Biochemist: The target is Fe2+ transport system protein A from Cyanobacteriota. Its site spans the N-terminal stretch and a strand near the C-terminus.

Target: MFNKRFSVCSSSLNLLKTGEQGVVTRFRSSDETITKKLTAMGMTPGMKITLEQRFPSYIVKSGNMRLAFDELIARSIFVRITDG

Starting minibinder: MRVEEGKMEIDPKDRKAIRKALRYLRKLAKKYGVDITLRIFVEKDGEDYDVSFEMEIEGEGLSARELQKIGDKLKELLENKFEEAVEEEYGLN

This is the structural model for those sequences.
């Protein structure tokens, strides 16, 4: 029988507005190449990010680190919004 | 709606309860016009199971905040339906 339940709902990073904060929950599982690229850039699930820019590229801040990527990669990052 | 499950074997009554909840969620996703990917994690915790759901929600013309609001509502409804289905399978209602 089940003892406890935990639920998380998230949507892709490209849908955030500038200034919104969230926690990275997961990468889109269908593209292993993009997942490896994100890991190499230092992006990991559990990471808290703030969206700073959407154009010409997406820029997110996490602590003292900034990461830049295109919309294709942004669509592969799932985030739960935590501000507000 | 896509569903991803872990490899753990679970009691047939629990699996049936999960299937009932998934059918319900599929109807809700269609009604709200959203596309859902649901991952279900089941781990043995001594004599019981720990269950968690991860939901990824997408939809045309909706912001991240709007989708999260819809998803949180659907998550609540899913959890309630799952609890109901478990009670039915074990004769607790």
């Amino acid at each position: 029988m089940f003892n406890k339940r935990f639920s998380v709902c998230s949507s892709s990073l490209n849908l955030l507005k500038t200034g919104e904060q969230g926690v990275v929950t997961r990468f889109r599982s269908s593209d292993e190449t993009i997942t490896k690229k994100l890991t190499a850039m230092g992006m990991t699930p559990g990471m808290k990010i703030t969206l700073e820019q959407r154009f010409p590229s997406y820029i997110v801040k996490s602590g003292n680190m900034r990461l830049a990527f295109d919309e294709l990669i942004a669509r592969s990052i799932f985030v739960r919004i935590t501000d507000g | 709606m896509r569903v991803e499950e872990g490899k753990m074997e679970i009691d047939p009554k629990d699996r049936k309860a999960i299937r009932k909840a998934l059918r319900y969620l599929r109807k809700l996703a269609k009604k709200y016009g959203v596309d859902i990917t649901l991952r279900i994690f089941v781990e043995k915790d001594g004599e019981d199971y720990d269950v968690s759901f991860e939901m990824e929600i997408e939809g045309e013309g909706l912001s991240a905040r709007e989708l999260q609001k819809i998803g949180d509502k659907l998550k609540e409804l899913l959890e309630n339906k799952f609890e109901e289905a478990v009670e039915e399978e074990y004769g607790l209602n």

Structural biologist: All structures and effects here are computed predictions, without experimental confirmation. Replaced residues are the binder's; the residues they touch are the target's.

Biochemist: Glu83, in the binder's second helix, grazes Arg5. Does alanine in its place tighten the hold?

Structural biologist: Seemingly not; the predicted grip stays similar. Alanine also grazes Arg5, and the starting design remains the reference.

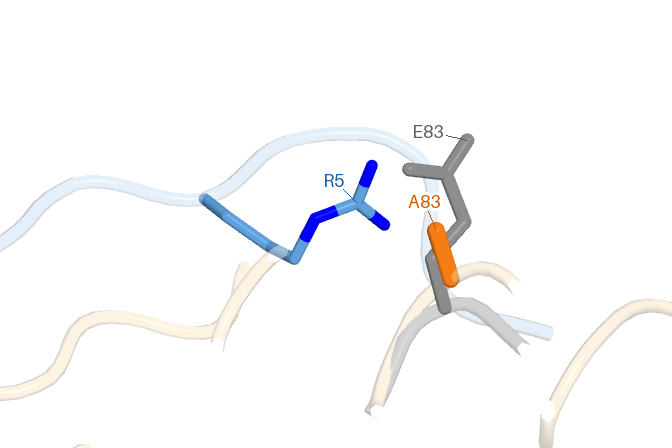
Alanine (orange) in place of Glu83 (gray), with target Arg5 (blue). Here and below, any dashes link polar atoms that lie close in one sampled model; the discussion ignores those that don't recur across predictions.

Biochemist: Ser52 lies against Phe6, while Arg65 touches Ile81 and salt-bridges Glu20 and Asp83. Do valine and methionine, respectively, enhance binding?

Structural biologist: No, predicted binding is essentially unaltered. The packing survives without those bridges, suggesting they are dispensable.

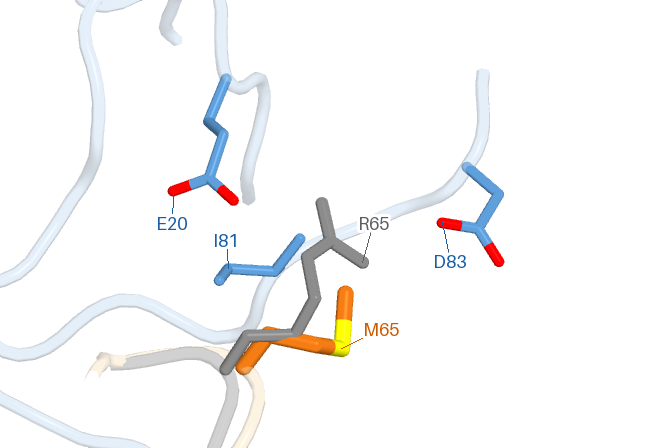
Methionine in place of Arg65, with target Glu20, Ile81 and Asp83.

Biochemist: Asp50 skims Asn3 and Lys4; helical Gln68 contacts Arg80 and Ile81, hydrogen-bonding to the latter's backbone. Is binding gained or reduced with tryptophan and glutamate, respectively?

Structural biologist: Neither, as modelled. Tryptophan meets Lys4 and Arg5; glutamate keeps the hydrogen bond and salt-bridges Arg80. Binder Glu56 loses its bridge to target Arg26, perhaps offsetting this.

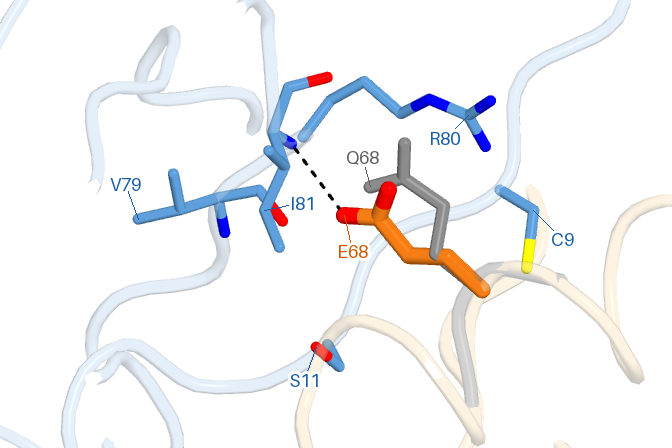
Glutamate in place of Gln68, with target Arg80 and Ile81.

Biochemist: Loop residue Ser63 brushes Leu15, and helical Phe82 rests on Phe2 and Arg5. Does leucine at both tighten the hold?

Structural biologist: Seemingly yes, by prediction; this becomes the reference. Leu63 lies against Leu15 and Lys17, possibly burying more nonpolar surface, while Leu82 retains Phe2.

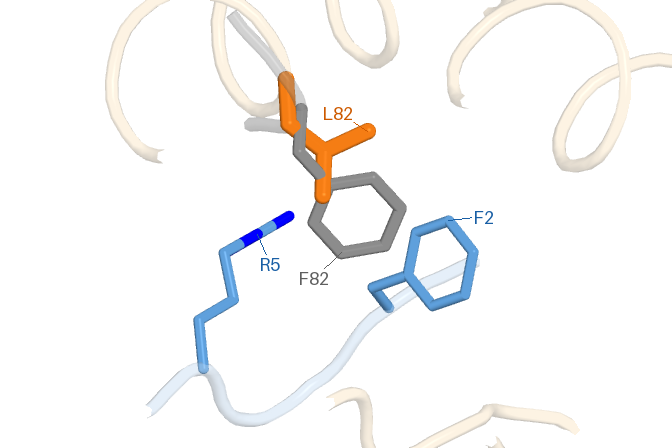
Leucine in place of Phe82, with target Phe2 and Arg5.

Biochemist: Does methionine in place of both Leu62, which grazes Leu15, and Gln68, the partner of Arg80 and Ile81, enhance binding?

Structural biologist: No, it reduces predicted binding. Met62 still grazes Leu15, but Met68 keeps only Arg80, so the lost Ile81 hydrogen bond may matter.

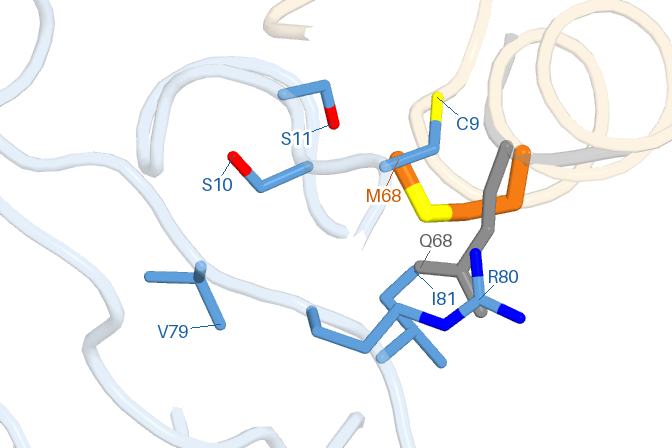
Methionine in place of Gln68, with target Arg80 and Ile81.

Biochemist: Glu58 salt-bridges Arg28, and Leu63 contacts Leu15 and Lys17. Is binding gained or reduced with aspartate and serine, respectively?

Structural biologist: Neither; the prediction is about unchanged. The bridge goes and both residues only skim the target. Their effects could be small or opposed.

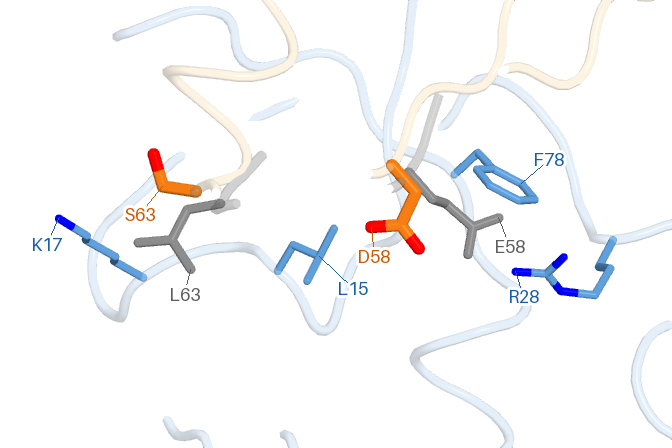
Serine and aspartate in place of Leu63 and Glu58, with target Leu15, Lys17 and Arg28.

Biochemist: Ile57, in the third strand, covers Cys9 and pairs with Ser10's backbone. Does the asparagine mutant hold more tightly?

Structural biologist: Seemingly not; its modelled grip loosens. Asparagine adds hydrogen bonds to Ser11 and Ser12 but leaves Cys9, where nonpolar packing probably counts for more.

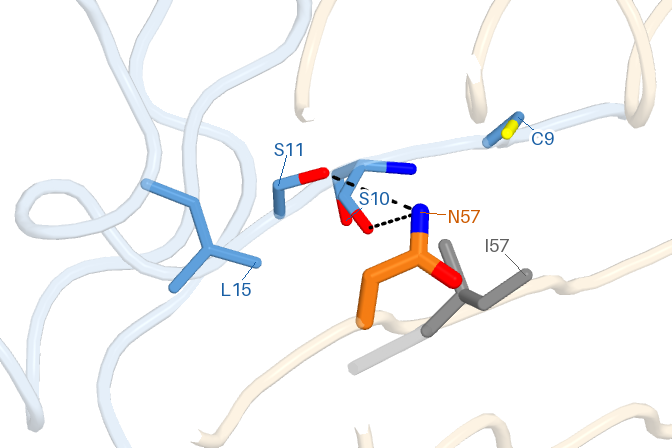
Asparagine in place of Ile57, with target Cys9, Ser10 and Ser11.

Biochemist: Does aspartate in place of Glu58, Arg28's partner, enhance binding by itself?

Structural biologist: Yes, it enhances predicted binding and joins the reference. Aspartate loses the bridge and merely brushes Leu15, so contacts don't explain it. Serine at 63 probably cancels this gain in the paired mutant.

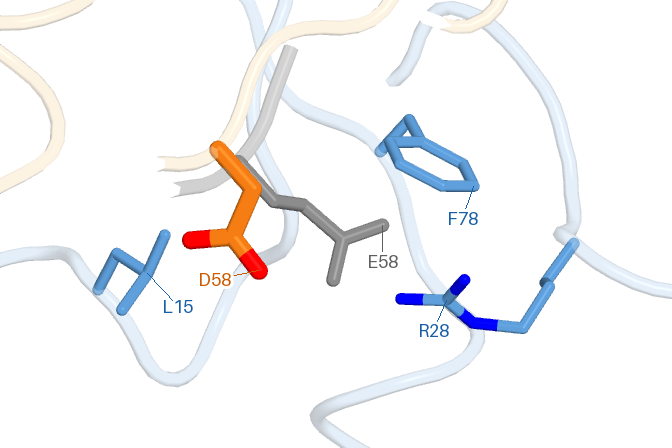
Aspartate in place of Glu58, with target Leu15, Arg28 and Phe78.

Biochemist: Met55 covers Cys9 and pairs with Ser10; Gln68 bonds to Ile81. Is binding gained or reduced with glutamine and aspartate, respectively?

Structural biologist: Greatly reduced in the prediction, with no reliable placement of the binder. Polarity beside Cys9 or shorter reach at 68 could be responsible.

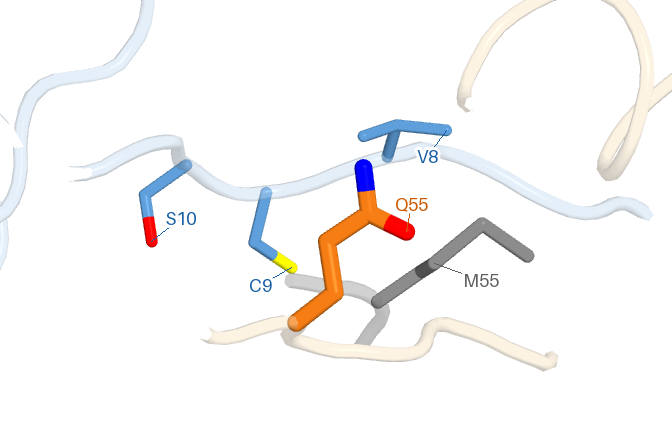
Glutamine in place of Met55, with target Val8, Cys9 and Ser10.

Biochemist: Glu54 lightly contacts Ser7 and Arg26. Does alanine there tighten the hold?

Structural biologist: Seemingly not; the computed grip loosens. Alanine only skims Ser7, perhaps giving up a longer-range attraction to Arg26.

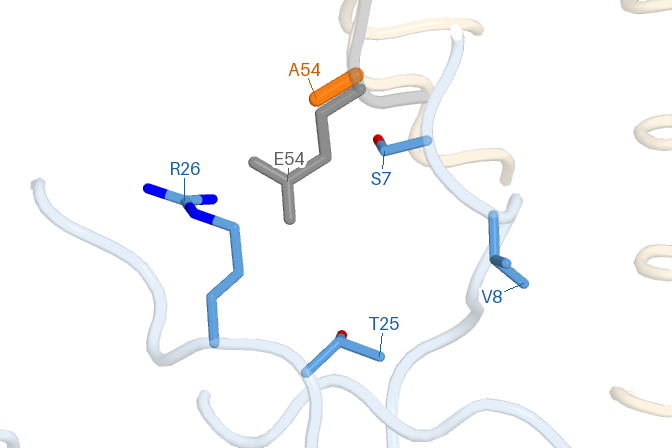
Alanine in place of Glu54, with target Ser7 and Arg26.

Biochemist: Phe53 pairs with the Arg5 and Ser7 backbones and rests on Phe6. Helical Ala64 bonds to Leu15's backbone amid Leu15, Leu16 and Ile81. Do isoleucine and leucine, respectively, enhance binding?

Structural biologist: No, predicted binding falls sharply. Ile53 keeps those contacts; Leu64 reaches Ser11 but loses the backbone bond, possibly through crowding. Either replacement could be at fault.

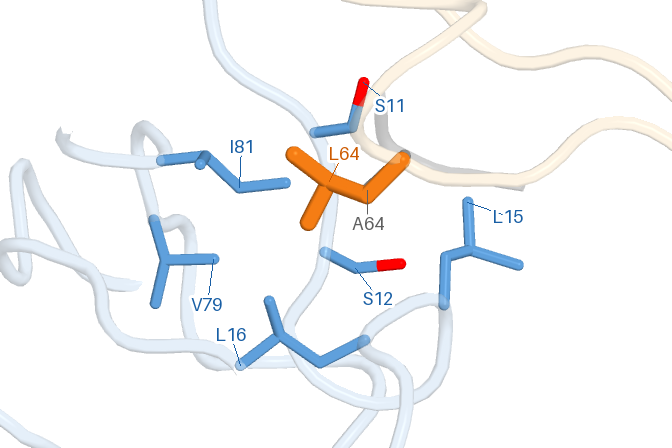
Leucine in place of Ala64, with target Ser11, Leu15, Leu16 and Ile81.

Biochemist: Met55 covers Cys9, which helical Gly71 just reaches. Is binding gained or reduced with threonine at both?

Structural biologist: Greatly reduced, as modelled. Both Cys9 contacts persist, and Thr55 pairs with Val8 and Ser10, leaving the drop unexplained, though branched threonine often suits helices poorly.

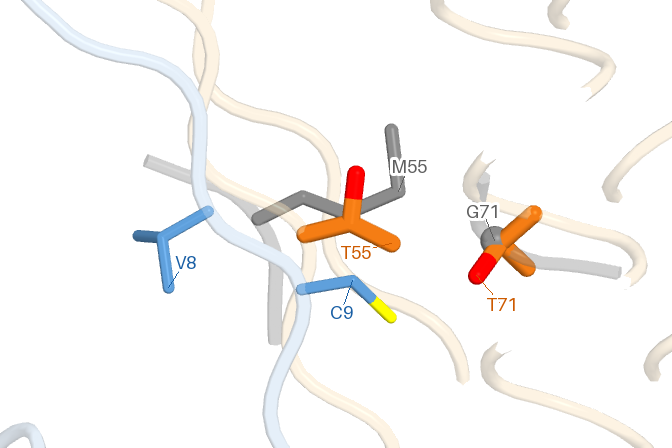
Threonine in place of Met55 and Gly71, with target Val8 and Cys9.

Biochemist: Tyr49 leans on Phe2 and pairs with Asn3; Ser52 grazes Arg5. Do tryptophan and glutamate, respectively, tighten the hold?

Structural biologist: Seemingly not; the predicted grip loosens. Glu52 hydrogen-bonds to Ser7, but Trp49 loses Phe2, which may cost more.

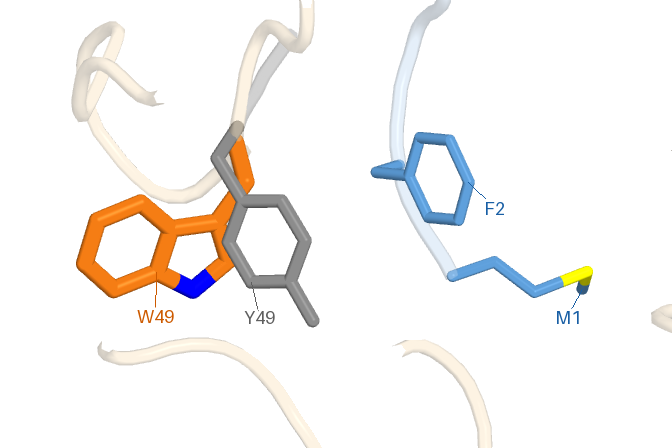
Tryptophan in place of Tyr49, with target Met1 and Phe2.

Biochemist: Leu63 touches Lys17, and Gln68 holds Arg80 and Ile81. Do glutamine and phenylalanine, respectively, enhance binding?

Structural biologist: No, computed binding drops steeply, and no dependable complex emerges. A bulky ring unable to make Gln68's hydrogen bond is one plausible cause.

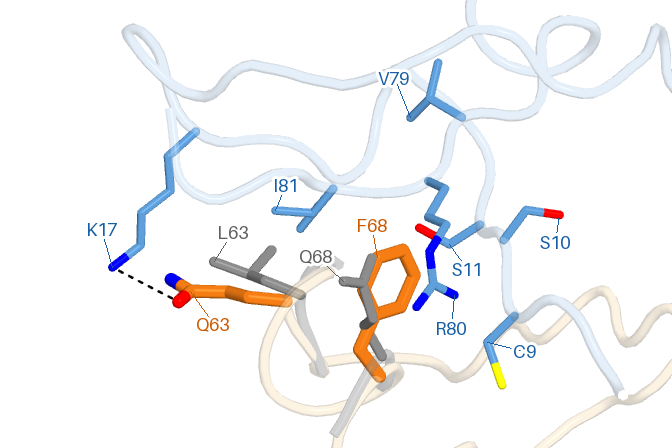
Phenylalanine and glutamine in place of Gln68 and Leu63, with target Lys17, Arg80 and Ile81.

Biochemist: Is binding gained or reduced with just asparagine in place of Gln68, beside Arg80 and Ile81?

Structural biologist: Greatly reduced, by prediction. Asparagine keeps Arg80 but loses Ile81; one methylene shorter, its amide presumably cannot reach that backbone.

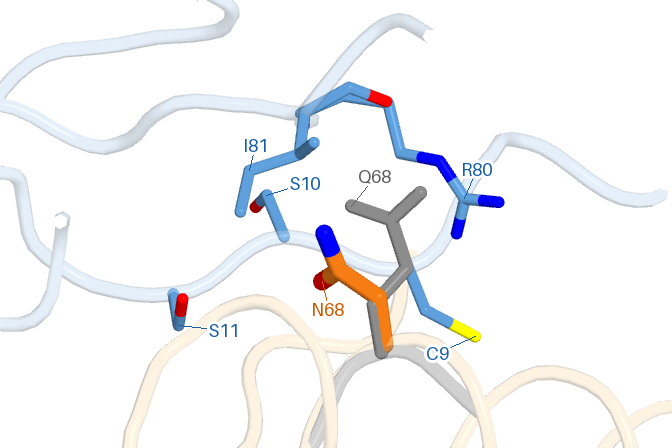
Asparagine in place of Gln68, with target Arg80 and Ile81.

Biochemist: Ala64 nestles against Leu15, Leu16 and Ile81; Glu83 brushes Lys4. Do tryptophan and glutamine, respectively, tighten the hold?

Structural biologist: Seemingly not; the modelled grip loosens drastically, leaving the binder's position uncertain. Since position 83 tolerates alanine, tryptophan's bulk is the likelier cause.

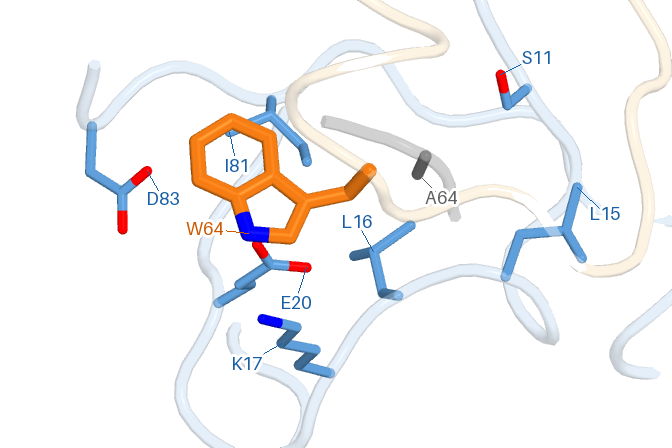
Tryptophan in place of Ala64, overlaid on the reference pose, with target Leu15, Leu16 and Ile81.

Biochemist: Does isoleucine in place of Phe53, alongside Arg5, Phe6 and Ser7, enhance binding alone?

Structural biologist: No, it greatly reduces predicted binding. Phe6 packing disappears and backbone pairing shifts toward Val8, suggesting the ring helps seat the strand. The earlier drop therefore needn't come from Leu64.

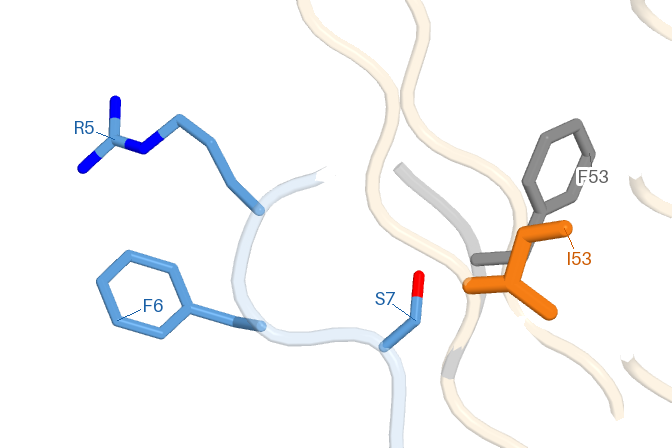
Isoleucine in place of Phe53, with target Arg5, Phe6 and Ser7.

Biochemist: Leu63 touches Lys17, and helical Lys75 lies on Phe6. Is binding gained or reduced with serine and leucine, respectively?

Structural biologist: Gained, in the prediction, making this the reference. Ser63 only skims Leu15 and Lys17, while Leu75 covers Ser7, Val8 and Cys9. That nonpolar packing plausibly helps, though no mutant isolates it.

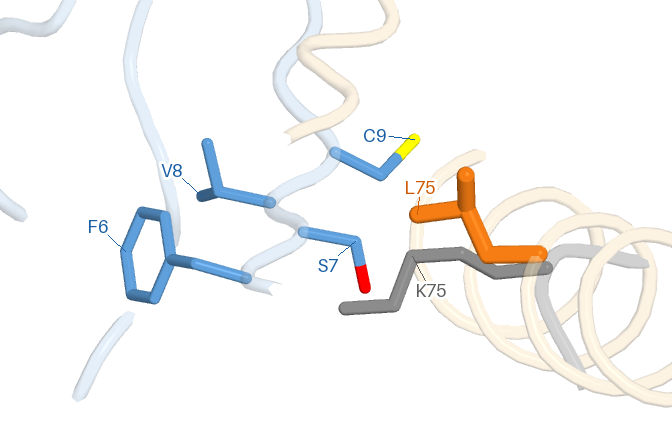
Leucine in place of Lys75, with target Phe6, Ser7, Val8 and Cys9.

Biochemist: Which design is best overall?

Structural biologist: That one, predicted to bind far better than the start, with a confidently modelled interface. It carries aspartate in place of Glu58 and leucine in place of Lys75 and Phe82; position 63 is serine again.

Final sequence: MRVEEGKMEIDPKDRKAIRKALRYLRKLAKKYGVDITLRIFVEKDGEDYDVSFEMEIDGEGLSARELQKIGDKLLELLENKLEEAVEEEYGLN

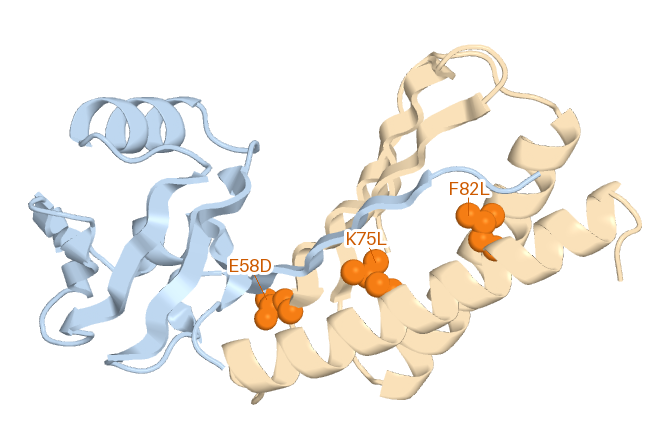
The final complex, target pale blue and binder pale orange, with side chains differing from the start as orange spheres.

Biochemist: What does this target want from a binder?

Structural biologist: The predictions favor a strand pairing with the target's backbone from Phe6 to Ser10, carrying aromatic Phe53, acidic Glu54, and nonpolar Met55 and Ile57 over target Cys9, with aspartate at 58. On the binder's helix, they favor small Ala64 against target Leu15, leucine at 75, and glutamine, or perhaps glutamate, at 68 to reach target Ile81's backbone.

They disfavor isoleucine at binder position 53, asparagine at 57 and a shorter side chain at 68. Paired replacements also caution against bulk at 64, nonpolar residues at 68 and polar ones at 55. Backbone hydrogen bonds and snug nonpolar packing appear to matter more than salt bridges to target Glu20, Arg28 or Asp83.